Mutating a minibinder against a DUF1934 protein

The starting design is a minibinder of 63 residues that lays its helix and first strand against a mostly β-stranded surface. Its target is a DUF1934 domain-containing protein from Paenibacillaceae. All structures and binding effects here come from prediction, not measurement.

Target sequence: MNEHETSRSASEAAGPPIAEGTADGGTAARTAGVDEGRSAVLIAIRSSQDGEAAPPVTHRGEFFAKGKSRYIRYEEMDELHGAVRTLIRWSGDEIRLTRRGGVQSEQTFAAGSKRQGSYASGHLAFRMTVETEALSAEGEAGGLLPLTLAWTYRLRIEDQLSGRFQLRLHIQEDTHS

Starting design: MKKRLTLRLRVFLSEPDPELRSREIENAMKNLGSPVEWKVIDLKMKRKGEGYEVTAILEREVR

Predicted complex (target, then binder):
């Protein structure tokens, strides 16, 4: 389960810009009671393709709520293309994963659905089709932390089935003081 | 045991460079969440419009 650096069950094309790209890192005024605040989180990822599990991976990132949606954001470094920012939006029965920067991609997951997405990096660009078999969420009422998101899907690149993927994310407050 | 995947992709506004294109394709597989290494074992490029259509055969070990 390690592969958001290397695994992409959830790659994204250029989605709409995320309005909150803000202020978060700079202000202590966001500590308590402020809805603009972002919680620092540890994001543990376990993944497998066709029954072969990857080593687990952990990222430090941010969690925030906006309306009915919950967002998880982290940055990673792609070996060829540099910094890549990943944003995961969970909206109850749907997960949308967007990557921006050196890799641009978009995938949408909803149980029982077949959704189109896209990928671009360097000089390479292609379309994807994601067929989501299952999607579940476990956590506190209201979608608060800790939160576990899990989903299973089949990925086609252009017309070719590349594999069946299982992904589990566990998001918890980073209580480092 | 080995498994193969054939991809037909577009590469835009670039010169042919099979080695670099192979690395980009392998990297894309990683970025798409594959926990195993795919290797490009054959790559053919055909000019199509202002770019190239790339046909790649990828192979991986199955454990």
């Amino acid at each position: 389960m390690n592969e958001h650096e290397t695994s992409r069950s959830a790659s994204e094309a250029a989605g709409p810009p995320i309005a909150e790209g803000t202020a978060d890192g700079g202000t202590a005024a966001r500590t308590a009671g402020v809805d603009e605040g972002r919680s620092a989180v540890l994001i543990a990822i376990r993944s497998s393709q066709d029954g072969e599990a990857a080593p687990p991976v952990t990222h430090r990132g941010e969690f925030f709520a906006k309306g009915k949606s919950r967002y998880i954001r982290y940055e990673e470094m792609d070996e060829l293309h540099g910094a890549v920012r990943t944003l995961i939006r969970w909206s109850g029965d749907e997960i949308r994963l967007t990557r921006r920067g050196g890799v641009q991609s978009e995938q949408t997951f909803a149980a029982g659905s077949k959704r189109q997405g896209s990928y671009a990096s360097g000089h390479l660009a292609f379309r994807m089709t994601v067929e989501t078999e299952a999607l579940s969420a476990e956590g506190e009422a209201g979608g608060l932390l800790p939160l576990t998101l899990a989903w299973t899907y089949r990925l086609r690149i252009e017309d070719q089935l590349s594999g069946r993927f299982q992904l589990r994310l566990h998001i918890q407050e980073d209580t480092h003081s | 045991m080995k498994k193969r995947l054939t991809l037909r992709l577009r590469v835009f506004l670039s010169e042919p460079d099979p080695e670099l294109r192979s690395r980009e394709i392998e990297n894309a597989m990683k970025n798409l969440g594959s926990p195993v290494e795919w290797k490009v074992i054959d790559l053919k490029m055909k000019r199509k419009g202002e770019g190239y259509e790339v046909t790649a055969i990828l192979e991986r070990e199955v454990r």

The binder's helix sets A28 and L32 against a hydrophobic patch around target Y119 and F126, while its N27 and N31 hydrogen bond to target D78. The first strand runs past target H123, and binder K3 and R60 form salt bridges near target D50. Each variant is compared with the parent sequence, the best design up to that point.

Good idea or bad idea: F to M at position 12, N to I at 31 and L to Y at 32? F12 shares a backbone hydrogen bond with target H123, N31 bonds to target D78, Y119 and the R99 backbone, and L32 nestles among target Y119, F126, M128, L155 and I157. Bad idea; predicted binding drops sharply. M12 loses its bond and I31 keeps only the one to R99. Y32 retains just M128, turning toward target L97 and Q107. Any of these losses could contribute.

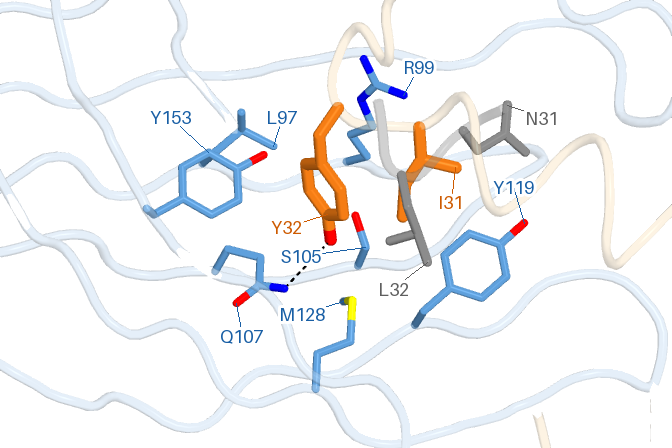
Positions 32 (L to Y) and 31 (N to I) near target R99, Q107, Y119 and M128, with old side chains gray, new ones orange and target residues blue. In every panel, a dashed line is a polar contact in that particular model; the text follows the consensus of the predictions, so the two can differ.

Do E to Y at position 24, M to A at 29 and N to D at 31 undermine the parent sequence? E24 hydrogen bonds to target H123, M29 leans on target I157, and N31 bonds to target D78, R99 and Y119. Yes, severely, in the model. The binder shifts, Y24 trades its bond for packing on target L80 and H123, and A29 loses touch. D31 gives up target D78, plausibly because two carboxylates repel.

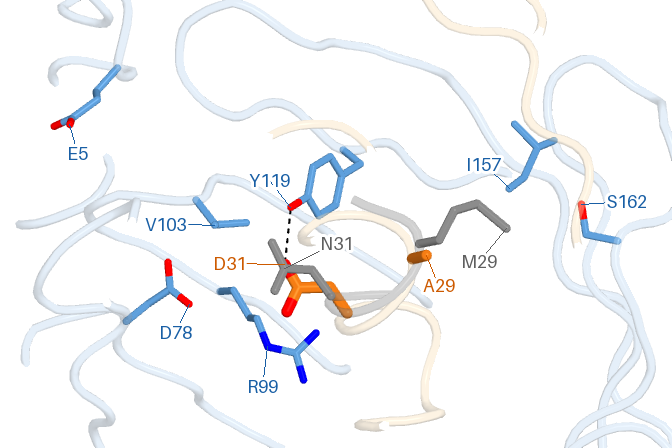
Positions 31 (N to D) and 29 (M to A) with target D78, R99, Y119 and I157.

Is L to A at position 13 beneficial? This loop leucine only grazes target H123. Yes, it is predicted to help, and the variant becomes the parent sequence. A13 settles against target H123, and binder R21 gains a hydrogen bond to that histidine. The smaller side chain probably lets the loop approach more closely.

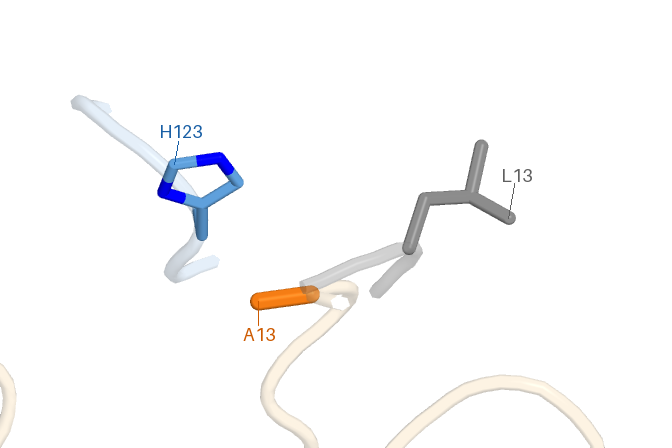
Position 13 (L to A) beside target H123.

Does F to N at position 12 favour or disfavour binding? Besides its backbone bond to target H123, F12 now rests on target A125. It does neither in the prediction, so the parent sequence stays. N12 loses A125 but keeps the bond, suggesting that the backbone matters more than the ring.

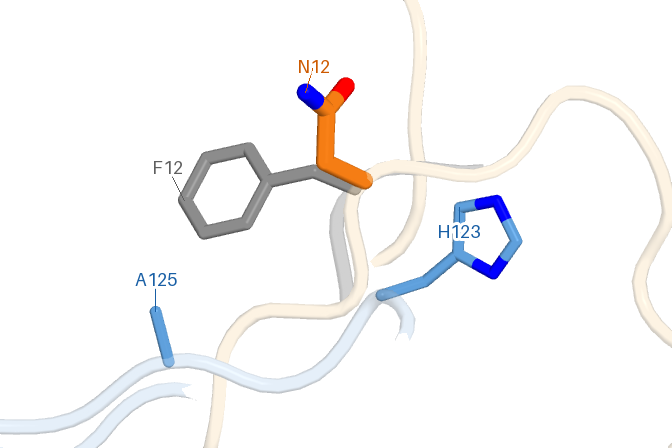
Position 12 (F to N) with target H123 and A125.

Gain, loss or no change from F to N at position 12, N to E at 27 and E to D at 53? F12 meets target H123 and A125, N27 bonds to target D78 and touches L80, and binder E53 has no lasting contact. No predicted change. E27 loses the bond and brings negative charge near target D78 and E79, but still packs on D78 and L80, which may be enough.

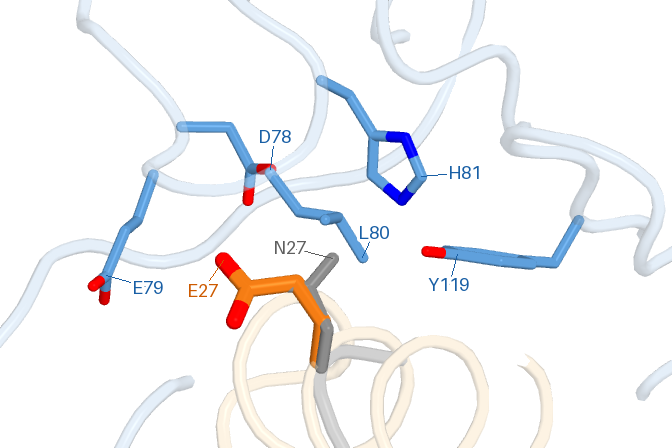
Position 27 (N to E) near target D78, E79 and L80.

What does E to R at position 24 do to affinity? In this parent sequence, E24 only brushes target L80 and the G122 to L124 stretch. It lowers predicted affinity steeply. R24 hydrogen bonds to target H81, while binder R21 loses its bond to target H123. A long, positive side chain may suit this spot poorly, though the contacts hardly explain so large a drop.

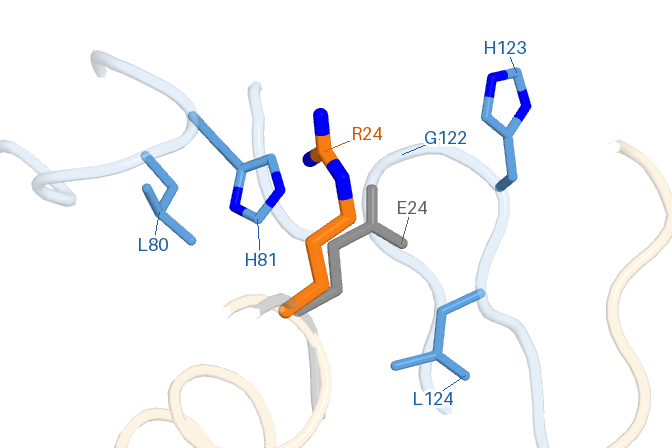
Position 24 (E to R) among target L80, H81, H123 and L124.

Are R to N at position 8, F to N at 12 and N to E at 27 a good idea together? R8 skims target E158, F12 meets target H123 and A125, and N27 contacts target D78 and L80. Neither good nor bad; modelled binding holds steady. N8 stays marginal, N12 keeps the backbone bond, and E27 again packs beside target D78 despite their like charges.

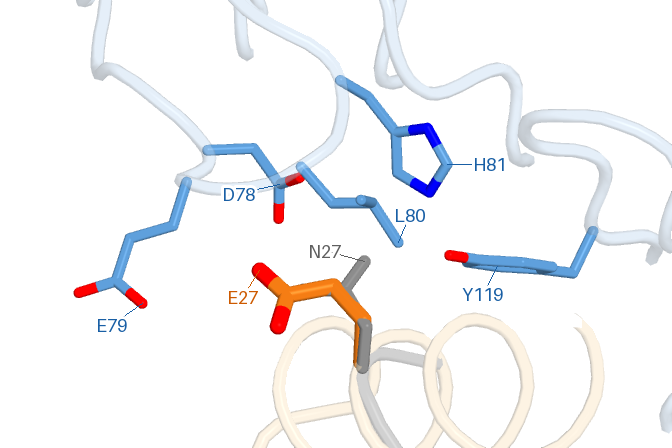
Position 27 (N to E) with target D78, E79 and L80.

Would R to M at position 21, L to Y at 32 and E to K at 61 undermine the parent sequence? R21 bonds to target H123, L32 fills the hydrophobic patch, and E61 hardly reaches target E52. Yes, predicted binding suffers heavily. M21 rests on target L124, K61 remains peripheral, and Y32 loses target F126 and I157. The tyrosine's fit is a suspect, though it does not come alone.

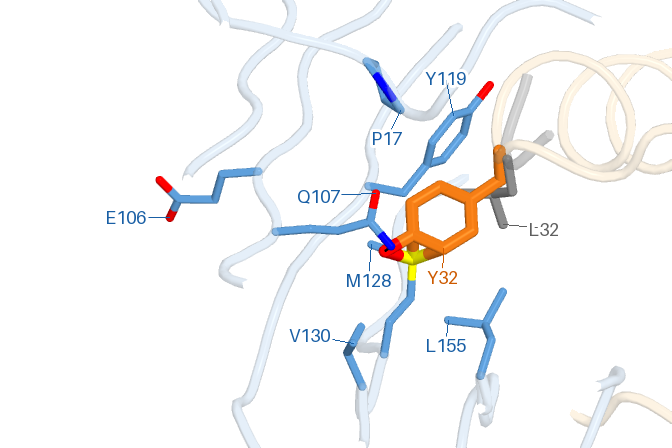
Position 32 (L to Y) near target Y119, M128 and L155.

Can A to V at position 28, M to L at 29 and R to Q at 60 be called beneficial? A28 sits on target Y119 and F126, M29 touches target I157, and R60 forms salt bridges with target D50 and E52. No, they are predicted to be detrimental. V28 keeps both partners, but L29 loses I157 and neutral Q60 cannot form salt bridges. Lost packing and lost charge pairing may share the blame.

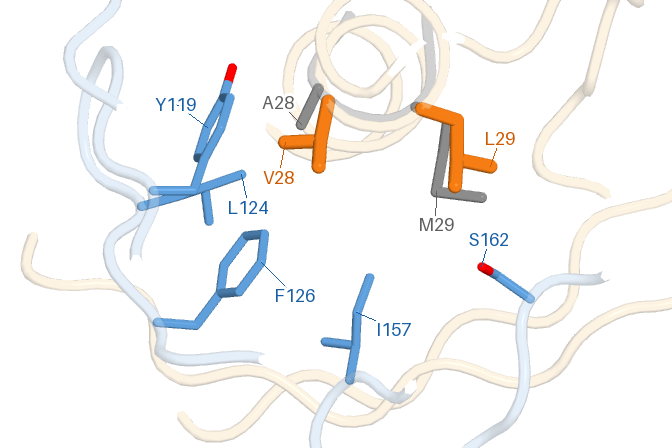
Positions 28 (A to V) and 29 (M to L) with target Y119, F126 and I157.

Is binding favoured by L to Y at position 32, S to M at 34 and R to H at 63? L32 occupies its patch, S34 bonds to target Q49, and the R63 backbone bonds to target E52. It is disfavoured in the model. M34 finds target S162 and F165, and H63 adds a bond to target E52. However, Y32 leaves target Y119, F126 and I157, and binder N31 loses its bond to Y119. Gains at the edge seem unable to offset disruption at the centre.

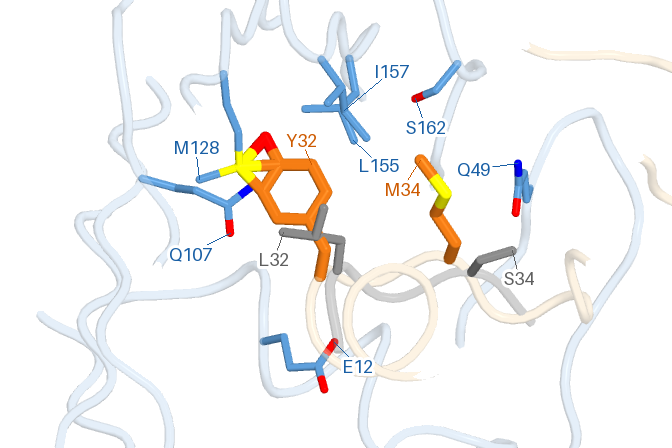
Positions 32 (L to Y) and 34 (S to M) with target Q49, Q107, M128, L155 and S162.

Is R to N at position 8 alone a gain or a loss? R8 makes only glancing contact with target E158. No change is predicted. N8 is just as remote, so the positive charge apparently adds little.

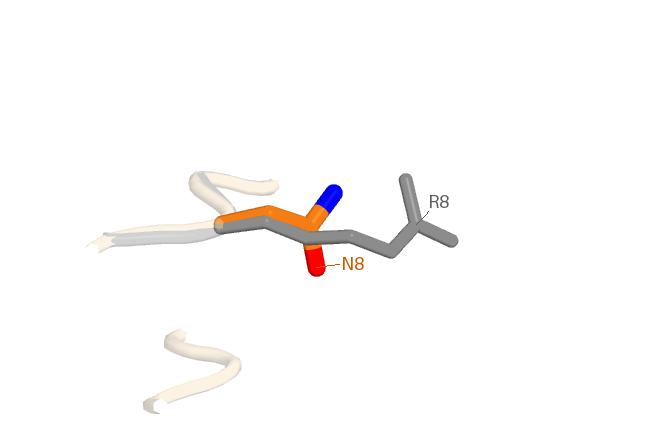
Position 8 (R to N), with no target residue close enough to draw.

How does affinity respond to N to V at position 31, L to W at 32 and V to H at 36? N31 and L32 hold their central bonds and packing, and V36 touches target E52. Computed affinity falls a long way. H36 adds target Q49, but V31 cannot make the side-chain bonds to target D78 and Y119, and W32 loses target L155 and I157. As with tyrosine, the ring may be too bulky to sit where leucine does.

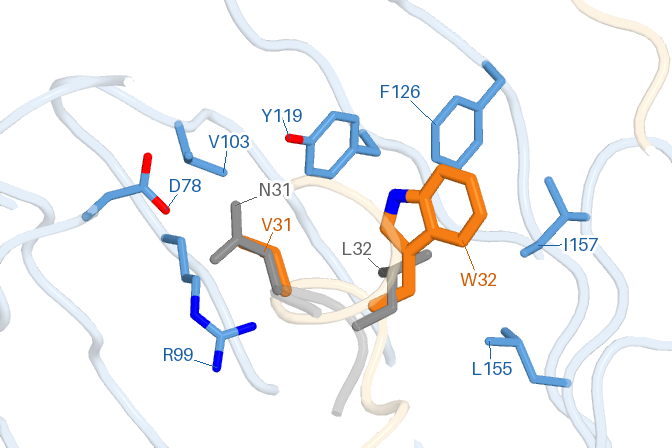
Positions 32 (L to W) and 31 (N to V) with target D78, Y119, F126, L155 and I157.

Good idea or bad idea to change L to A at position 9? L9 lies against target L124 and F126. Neither, really; predicted binding holds. A9 keeps F126, and although several other contacts fade, binder R10 gains a backbone hydrogen bond with target A125. Closer strand pairing may compensate for the lost packing.

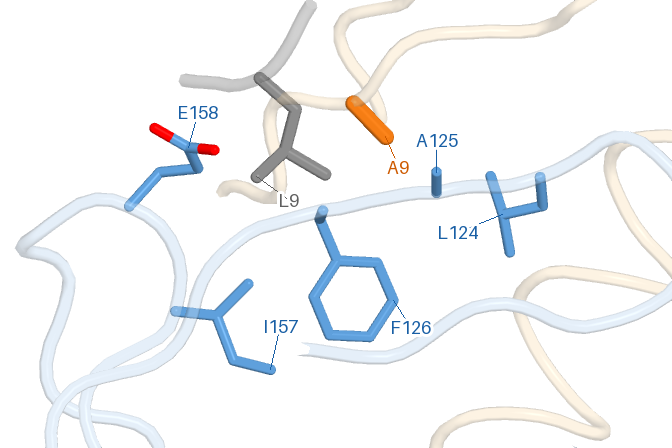
Position 9 (L to A) near target L124, A125 and F126.

Does N to Y at position 27 undermine what already works? N27 bonds to target D78 and touches L80. Yes, it weakens modelled binding. Y27 packs on target D78, H81 and V103, while binder N31 loses its bonds to target D78 and Y119. Since glutamate is tolerated here, the likely problem is the ring disturbing N31, more than the loss of N27's own bond.

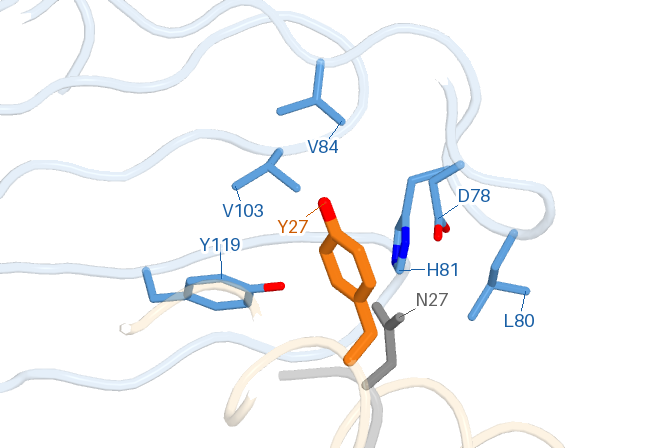
Position 27 (N to Y) among target D78, L80, H81 and V103.

Are R to K at position 10, E to D at 61 and V to I at 62 beneficial? R10 skirts target H123 to A125, and the other two skirt target E52. No, they are predicted to be inconsequential. The replacements keep similar chemistry and equally faint contacts.

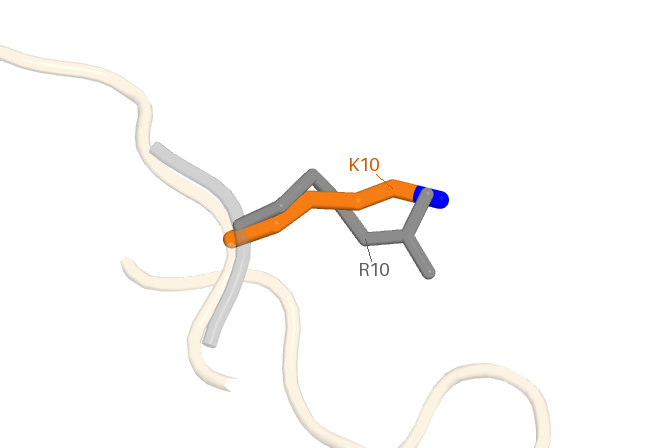
Position 10 (R to K), with no target residue near enough to show.

Do R to A at position 21, E to P at 37 and Y to F at 52 favour or disfavour binding? R21 bonds to target H123, while binder E37 and Y52 have no stable contact. They favour predicted binding, and this variant becomes the parent sequence. None of the new residues holds the target, and binder R60 loses its bridge to target D50, but binder E24 now packs on target G122 and H123. Removing the arginine may make room, or proline may stiffen its loop; no mutation can be credited individually.

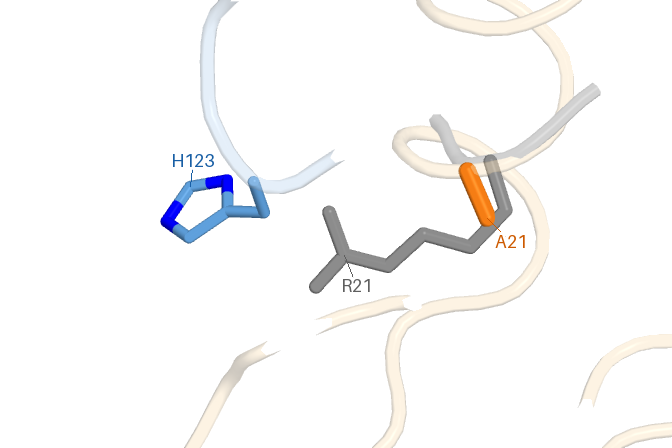
Position 21 (R to A) near target H123.

Gain, loss or no change from F to M at position 12 alone? F12 still bonds to target H123 and rests on A125. No change in the prediction, so the parent sequence stays. M12 loses A125 but keeps the backbone bond, and binder R60 regains target D50. This suggests that the earlier drop involving M12 owed more to positions 31 and 32.

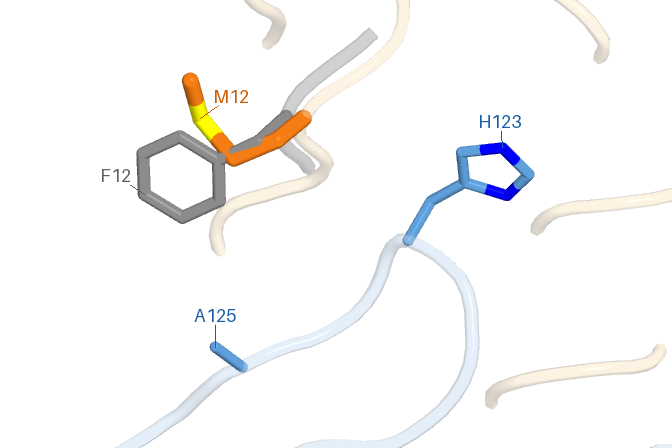
Position 12 (F to M) beside target H123 and A125.

The best design overall carries L to A at position 13, R to A at 21, E to P at 37 and Y to F at 52. It is predicted to bind far better than the start, with a confidently modelled interface.

Final design: MKKRLTLRLRVFASEPDPELASREIENAMKNLGSPVPWKVIDLKMKRKGEGFEVTAILEREVR

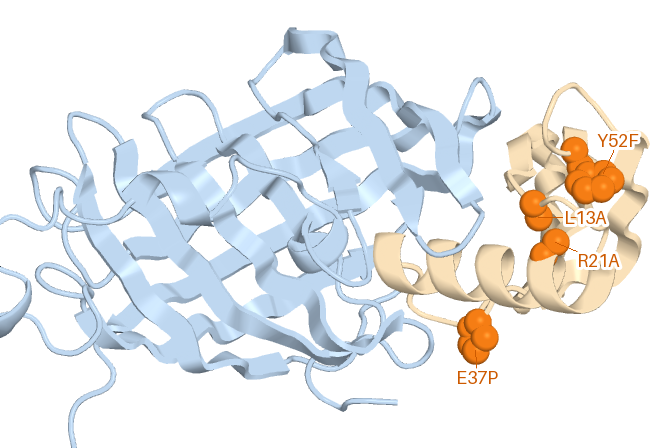
The final complex, with the target pale blue, the binder pale orange and side chains that differ from the start as orange spheres.

The predictions favour a helix with leucine at position 32, filling the target's patch of Y119, F126, M128, L155 and I157, and asparagine at 31, bonding to target D78 and Y119. Every variant that replaces either fares worse, though always with other mutations present. Binder A28, M29 and R60 also look worth keeping, on similarly mixed evidence, the arginine pairing with target E52.

Around target H123, the models favour a small residue at binder position 13, glutamate at 24 and a backbone hydrogen bond from 12, whose side chain can vary. Position 27 accepts asparagine or glutamate, and positions 8 to 10 tolerate the changes tried. The predictions argue against aromatic rings at 27 and 32, arginine at 24, and anything that costs N31 its side-chain hydrogen bonds.